Interviewer: What is the target?

Designer: It is the biofilm growth-associated repressor, or possibly one domain of it. Its partner here is an 81-residue minibinder.

Interviewer: The target sequence is MVGQIMRAMQNDQIVETNVMDLMQMKSRVIDVADVLKTLSHPDRLFVLCQLVDGEQGAGQLQSNSNLSQSAFSQHLTVLKKAGLVDIRKESQHVYYSLKDERVVSLISQLHNLYCH
The starting binder is SAEFLWDFFAELNNLPLEETEKAFSAFLEVLRFAARNSDPEEAKRYEEGVEALELIARIWLAGKAKKEKKKKKKKKKKKSN

Backbone model:
């Protein structure tokens, strides 16, 4: 994927035919922009950072994030819809985890500067 | 579906700092080109993606530079022992 994106640039200039090939998959490129926006929200990124080392209970995540119940619920709904977190329900408890190893890898790279 | 975003980030892990900077710059230019060639509503979504990727790139590159600096210190200490 990096190679295809890098072919969009040659000699510090856009190669329009190569970008048009990516834009033929326009719904995919626009979905990427939306996911990037989802990741960049400070409160959402902080929630994701708490999950880098594993699953966490909803109550602890909310408390650590200093969010109201309604704001927390809205952020987690957005994160789930974007495919960034999974939910596990066990009796009366709700647990969140990062969706997969790809998300863990990204959040781990961001963790050093943003979450501390 | 945003699957190619995840492939992009996974591949960056295997790149040196300078190549990682070039990859982020190229991706930003793709999004900027998309913004210029879209209707106003989609252009706004692309522009918000550009702002987000700029932030992510700054954080990622700072973290990568710190890790490379740390590796160089460990190599120096190992050689001197």
């Amino acid at each position: 994927m990096v190679g295809q994106i890098m072919r969009a640039m040659q000699n510090d200039q856009i190669v329009e035919t190569n970008v048009m090939d990516l834009m033929q998959m326009k719904s995919r490129v626009i979905d990427v922009a939306d996911v990037l926006k989802t990741l960049s929200h400070p409160d959402r990124l902080f929630v994701l950072c708490q999950l880098v080392d594993g699953e966490q209970g909803a109550g602890q995540l909310q408390s650590n994030s200093n969010l109201s119940q309604s704001a927390f619920s809205q952020h987690l709904t957005v994160l789930k819809k974007a495919g960034l977190v999974d939910i596990r329900k066990e009796s009366q408890h709700v647990y969140y985890s990062l969706k997969d190893e790809r998300v863990v890898s990204l959040i781990s790279q961001l963790h050093n500067l943003y979450c501390h | 579906s945003a699957e190619f975003l995840w492939d992009f980030f996974a591949e960056l892990n295997n790149l040196p700092l300078e190549e990682t900077e070039k990859a982020f710059s190229a991706f930003l230019e793709v999004l900027r080109f998309a913004a210029r060639n879209s209707d106003p509503e989609e252009a706004k979504r692309y522009e918000e993606g550009v702002e987000a990727l700029e932030l992510i790139a700054r954080i990622w590159l700072a973290g990568k530079a710190k890790k490379e600096k740390k590796k160089k210190k460990k190599k120096k200490k190992k050689k001197s022992n």
Where do they meet?

Designer: Three binder helices cover a largely hydrophobic site, formed by the target's N-terminal region, its helix around Val32 and Leu36, and its C-terminal helix around Leu106. The structures and binding effects we discuss are all predicted rather than measured.

Interviewer: What does the step A23G/F27R do?

Designer: It is predicted to weaken binding greatly, leaving no reliable pose. Binder Ala23 only grazes the target, but Phe27 rests on target Ile5 and Val32. Arginine probably suits that oily surface poorly, and glycine may loosen the helix.

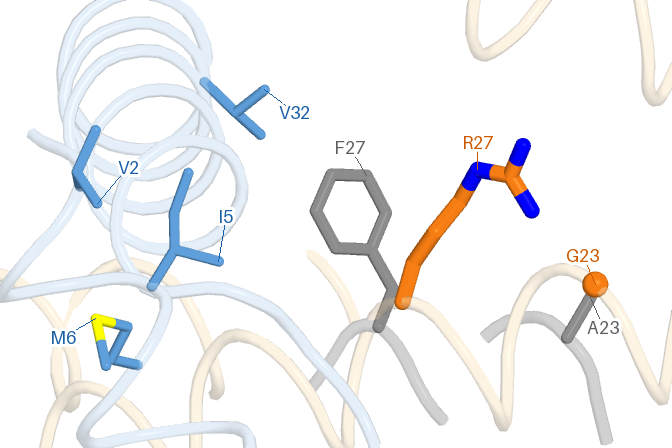
F27R and A23G near target Val2, Ile5, Met6 and Val32, with old side chains gray, new ones orange and target residues blue. Throughout, dashed lines are the polar contacts of just the one model drawn; the text follows the consensus of the predictions, so the two can differ.

Interviewer: And E11P/I59V?

Designer: This is predicted to weaken binding sharply. Binder Glu11 hydrogen-bonds to the backbone of target Met1 and Val2, which proline cannot do. Val59 keeps target Tyr114 but trades Leu110 for Leu113. The binder's tip, Ser1 and Ala2, also lets go of target Asp31 and Val32.

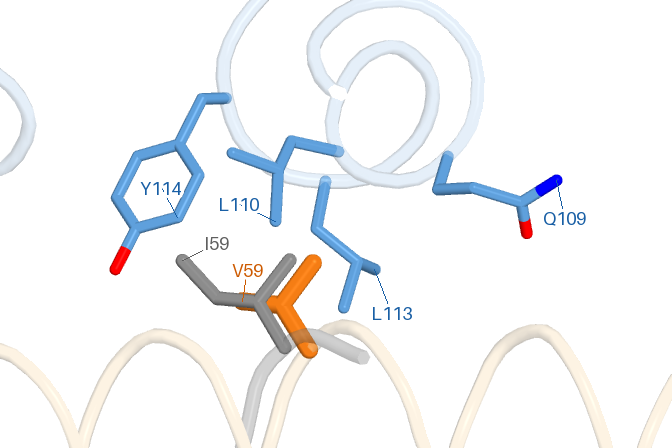
I59V with target Gln109, Leu110, Leu113 and Tyr114.

Interviewer: What about W6D/F9L?

Designer: The pair is predicted to weaken binding by a wide margin. Binder Trp6 lies against target Leu84, Arg102, Val103 and Leu106. Aspartate gains a salt bridge to Arg102 and hydrogen bonds, while binder Leu9 only brushes the Leu106 that Phe9 contacts. Polar bonds apparently cannot make up for the lost aromatic bulk.

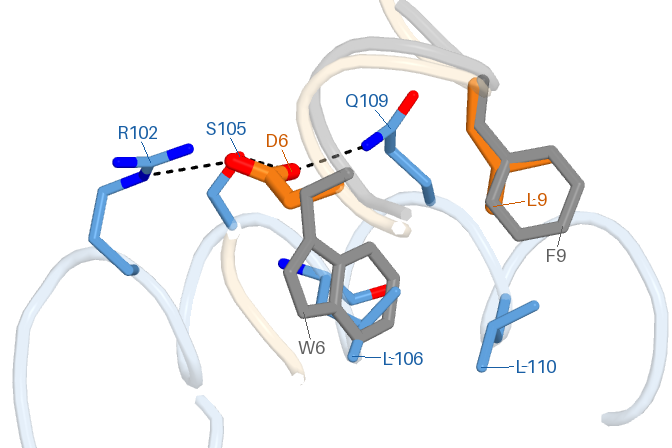
W6D and F9L near target Arg102, Leu106 and Gln109, with the old binder laid onto the new pose.

Interviewer: How does F27L/G49A fare?

Designer: It is predicted to weaken binding substantially. Binder Leu27 keeps target Ile5 but loses Val32, while Ala49 settles against target Ala33 and Leu36, which glycine hardly reaches. Leucine may be too small, or the added methyl may nudge the helices apart.

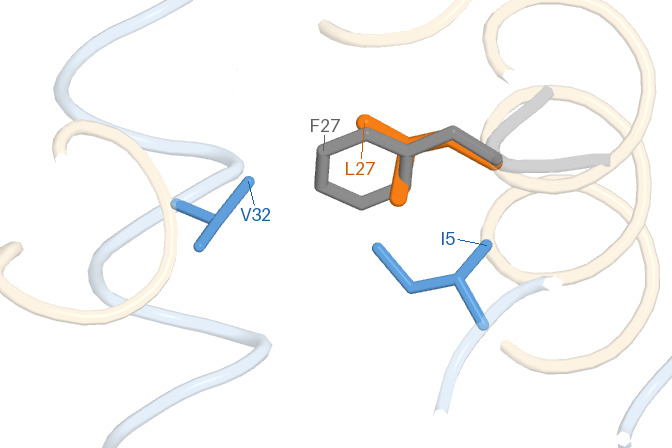
F27L beside target Ile5 and Val32.

Interviewer: What happens with E11Q/F33M/K67R?

Designer: Together they are predicted to weaken binding. Binder Gln11 touches target Val2 without glutamate's backbone hydrogen bonds. Binder Met33 keeps target Val19 but swaps Ile14 and Glu16 for Met23. Binder Arg67 gains a hydrogen bond to target Gln109, seemingly too little to offset the losses.

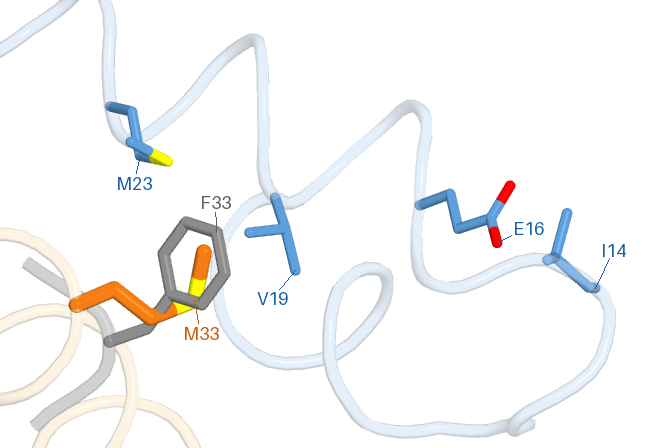
F33M among target Ile14, Glu16, Val19 and Met23.

Interviewer: And E3V/I56Y/W60Y?

Designer: These are predicted to weaken binding heavily, and the pose shifts. Binder Val3 loses glutamate's salt bridge to target Arg102. Tyr56 presses on target Leu36 and Leu110, which isoleucine only skims, but Tyr60 gives up tryptophan's hold on target Leu106. Crowding at 56 could explain the shift.

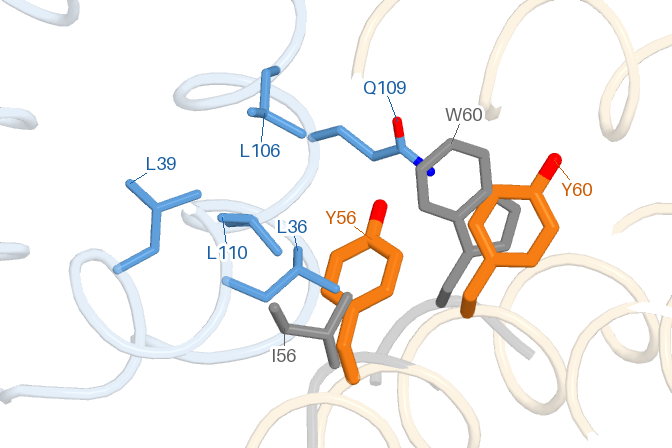
I56Y and W60Y with target Leu36, Leu39, Leu106, Gln109 and Leu110.

Interviewer: What comes of F27E/W60K?

Designer: It is predicted to weaken binding severely, with no dependable pose. Charges replace the binder rings that cover target Ile5 and Val32 on one side, and Leu106 and Gln109 on the other. Burying those charges would probably be costly.

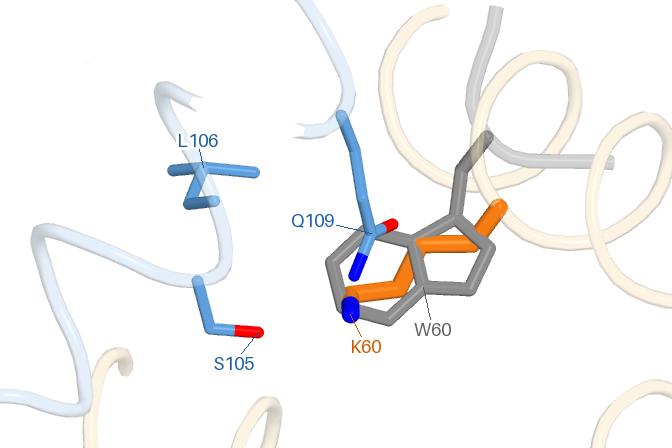
W60K near target Ser105, Leu106 and Gln109.

Interviewer: How about K22S/Y46E?

Designer: That step is predicted to weaken binding greatly, and the placement becomes uncertain. Binder Lys22 leans on target Met6, and Tyr46 on target Val29 and Ile30. Serine has less reach, and glutamate is a likely mismatch for those nonpolar neighbours.

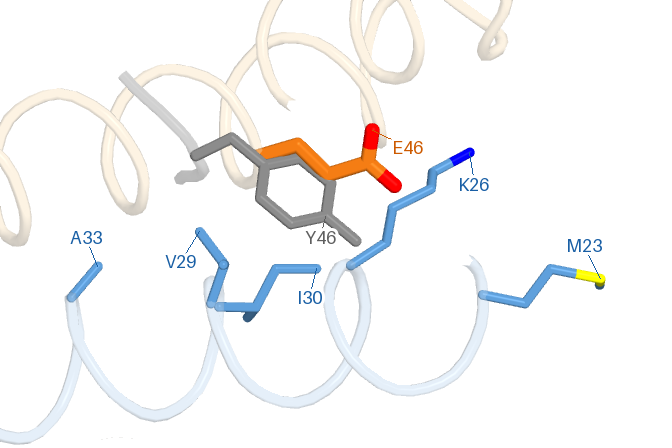
Y46E near target Lys26, Val29, Ile30 and Ala33.

Interviewer: What does F8I/A62K do?

Designer: It is predicted to weaken binding considerably. Binder Phe8 meets target Val2 and Ile5, whereas isoleucine finds no lasting contact, so greasiness alone seems insufficient. Binder Lys62 also largely loses alanine's contact with target Leu113.

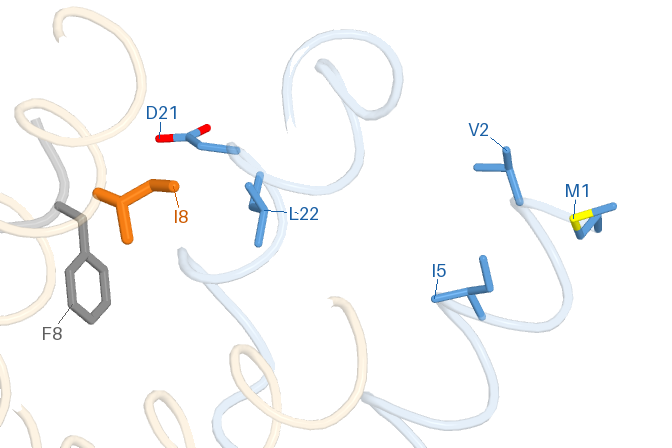
F8I near target Met1, Val2 and Ile5.

Interviewer: And E11Q/E29K?

Designer: This pair is predicted to weaken binding sharply. Binder Gln11 again lacks the bonds to the target backbone, perhaps because a neutral amide is a poorer acceptor than a carboxylate. Binder Lys29 keeps target Met9 and adds Ile14, so its contacts reveal no obvious cost.

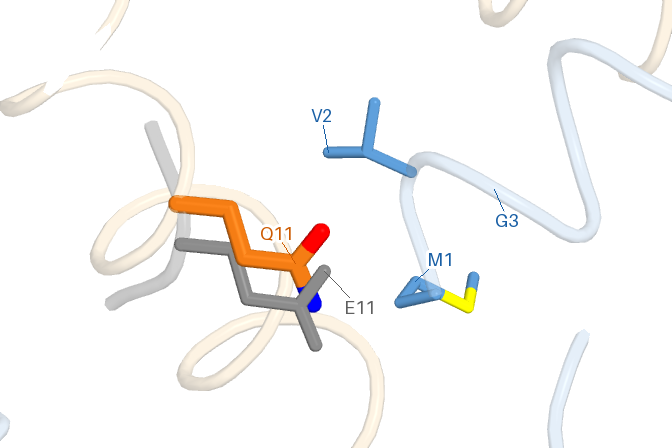
E11Q beside target Met1, Val2 and Gly3.

Interviewer: What about F8A/K67R?

Designer: The combination is predicted to weaken binding drastically, and no trustworthy pose emerges. Alanine removes the binder ring lying on target Val2 and Ile5. That seems a likelier cause than conservatively replacing binder Lys67, which scarcely meets the target.

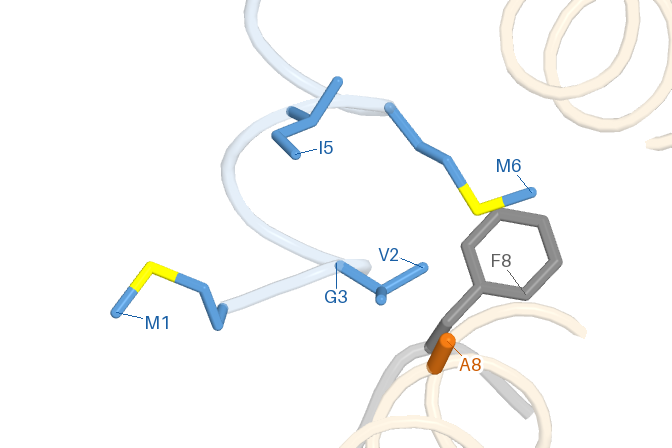
F8A near target Val2, Ile5 and Met6.

Interviewer: How does F4T/F8H/F33D turn out?

Designer: It is predicted to weaken binding severely, without a credible pose. Binder Phe4 normally covers target Met1, Arg28, Val29 and Val32, Phe8 covers Val2 and Ile5, and Phe33 covers Ile14, Glu16 and Val19. Making all three polar probably strips away too much hydrophobic surface.

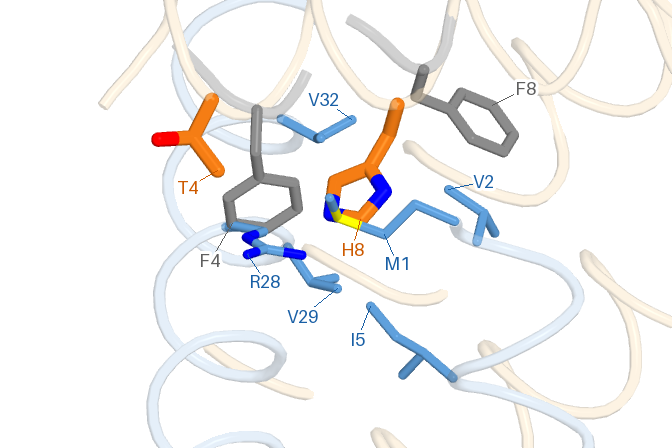
F8H and F4T near target Met1, Val2, Ile5 and Val32.

Interviewer: And F4L/Y46L?

Designer: This is predicted to strengthen binding, and it becomes the working design. Binder Leu46 keeps tyrosine's contacts with target Val29 and Ile30, and binder Glu42 now touches Ile30 too. Binder Leu4 retains only target Met1. Smaller hydrophobes may seat the helices better, but the contacts don't really explain the gain.

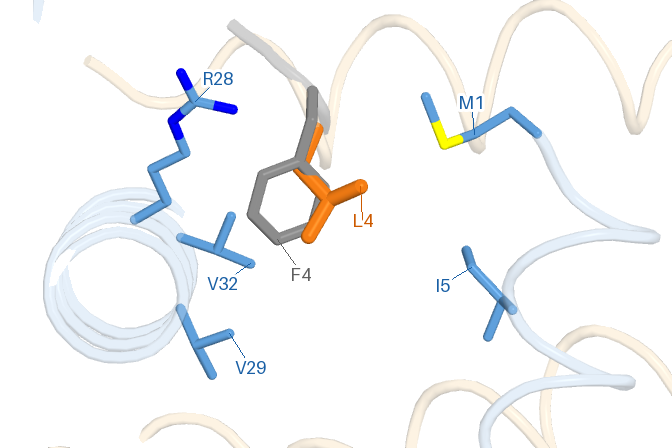
F4L with target Met1, Ile5, Arg28, Val29 and Val32.

Interviewer: On that background, what does E3R/R45N/A52Q do?

Designer: It is predicted to weaken binding greatly, leaving the pose in doubt. It removes the partners for salt bridges from binder Glu3 to target Arg102 and from binder Arg45 to target Asp34. Arginine at 3 could repel Arg102, and glutamine may not fit where binder Ala52 meets target Leu36.

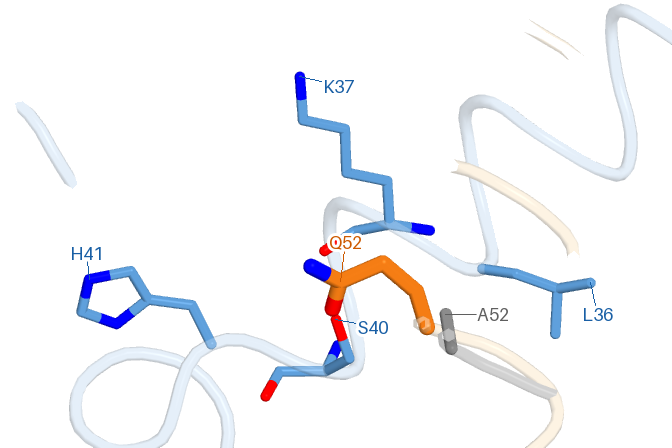
A52Q near target Leu36, Lys37, Ser40 and His41, with the variant laid onto the earlier design's pose.

Interviewer: What about P16N/L55F/K67R?

Designer: These replacements are predicted to strengthen binding, and all three join the working design. Binder Leu55 touches only target Ser40, while phenylalanine also reaches Leu45 and Tyr114, plausibly burying more nonpolar surface. Binder Arg67 hydrogen-bonds to target Gln109, and position 16 stays clear of the target. Arg67 also appears in weaker variants, and no replacement can take sole credit.

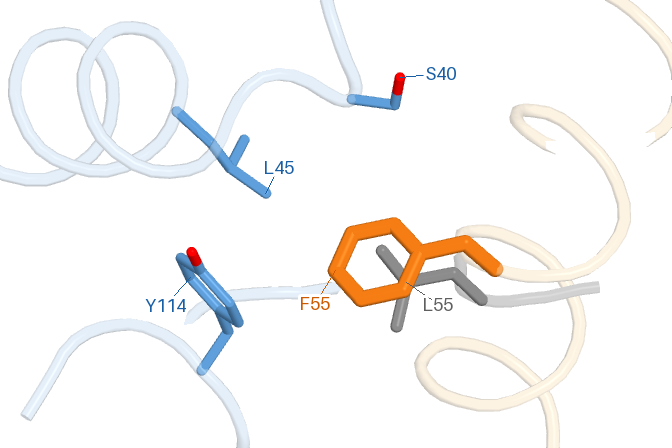
L55F with target Ser40, Leu45 and Tyr114.

Interviewer: How does A23P/E48Y/I59M fare?

Designer: It is predicted to weaken binding heavily, and the complex cannot be placed reliably. Proline may disrupt the binder's second helix, tyrosine cannot keep Glu48's salt bridge to target Lys37, and methionine may fit target Leu110 and Tyr114 less snugly than isoleucine.

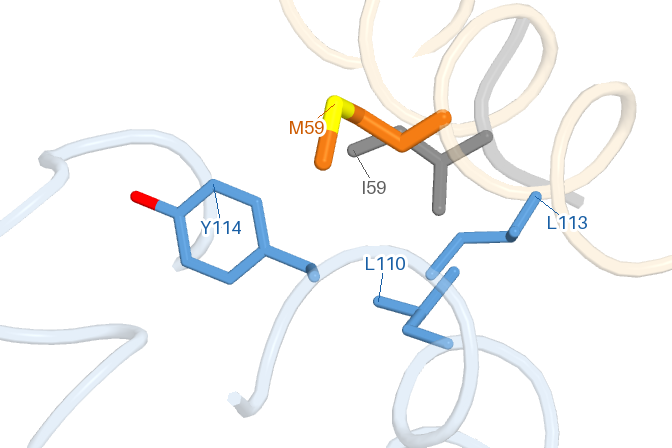
I59M near target Leu110, Leu113 and Tyr114, with the variant laid onto the earlier design's pose.

Interviewer: And E3L/F9A/A34M?

Designer: This step is predicted to weaken binding substantially. Binder Met34 reaches target Leu22, Lys26 and Val29, where alanine barely meets Val29. However, binder Leu3 forfeits the salt bridge to target Arg102, and Ala9 hardly reaches target Leu106. Those losses presumably dominate.

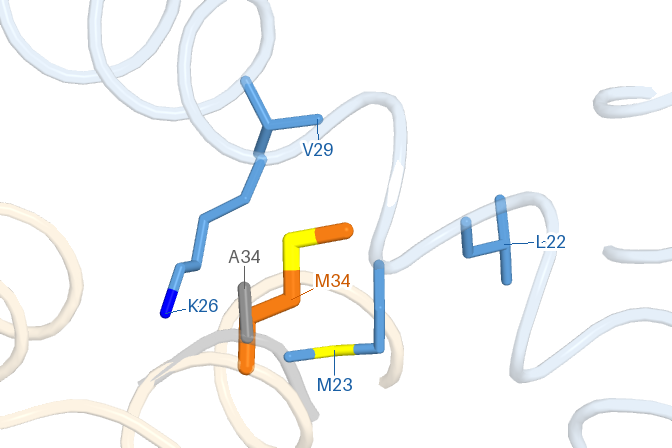
A34M among target Leu22, Met23, Lys26 and Val29.

Interviewer: Which design comes out best overall?

Designer: The one carrying F4L/P16N/Y46L/L55F/K67R, which has a confidently modelled interface and is predicted to bind more strongly than the start. Its sequence is SAELLWDFFAELNNLNLEETEKAFSAFLEVLRFAARNSDPEEAKRLEEGVEALEFIARIWLAGKAKREKKKKKKKKKKKSN

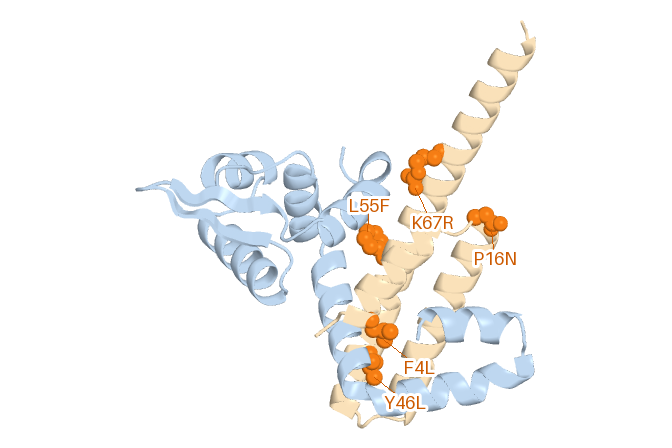
The whole final complex, with the target pale blue, the binder pale orange and side chains that differ from the start as orange spheres.

Interviewer: So what does this target want from a binder?

Designer: Every step combines replacements, so the lessons for single positions are inferences. The predictions favor a broad hydrophobic face, with binder Trp6, Phe9 and Trp60 around target Leu106, and Phe8 and Phe27 on target Val2 and Val32 respectively. They also favor leucine at binder positions 4 and 46, Phe55 and Ile59 against target Tyr114, and a small Ala52 beside target Leu36.

Around that face, they favor complementary charges: binder Glu3 with target Arg102, Glu42 with Lys26, Arg45 with Asp34 and Glu48 with Lys37. Binder Arg67 adds a hydrogen bond to target Gln109. Glu11 seems worth keeping too, although it has no steady contact in the final model.

The predictions argue against charged or polar residues in the hydrophobic face, smaller side chains at 6, 8, 9, 27 and 60, proline within the helices, and trading salt bridges for extra contacts elsewhere.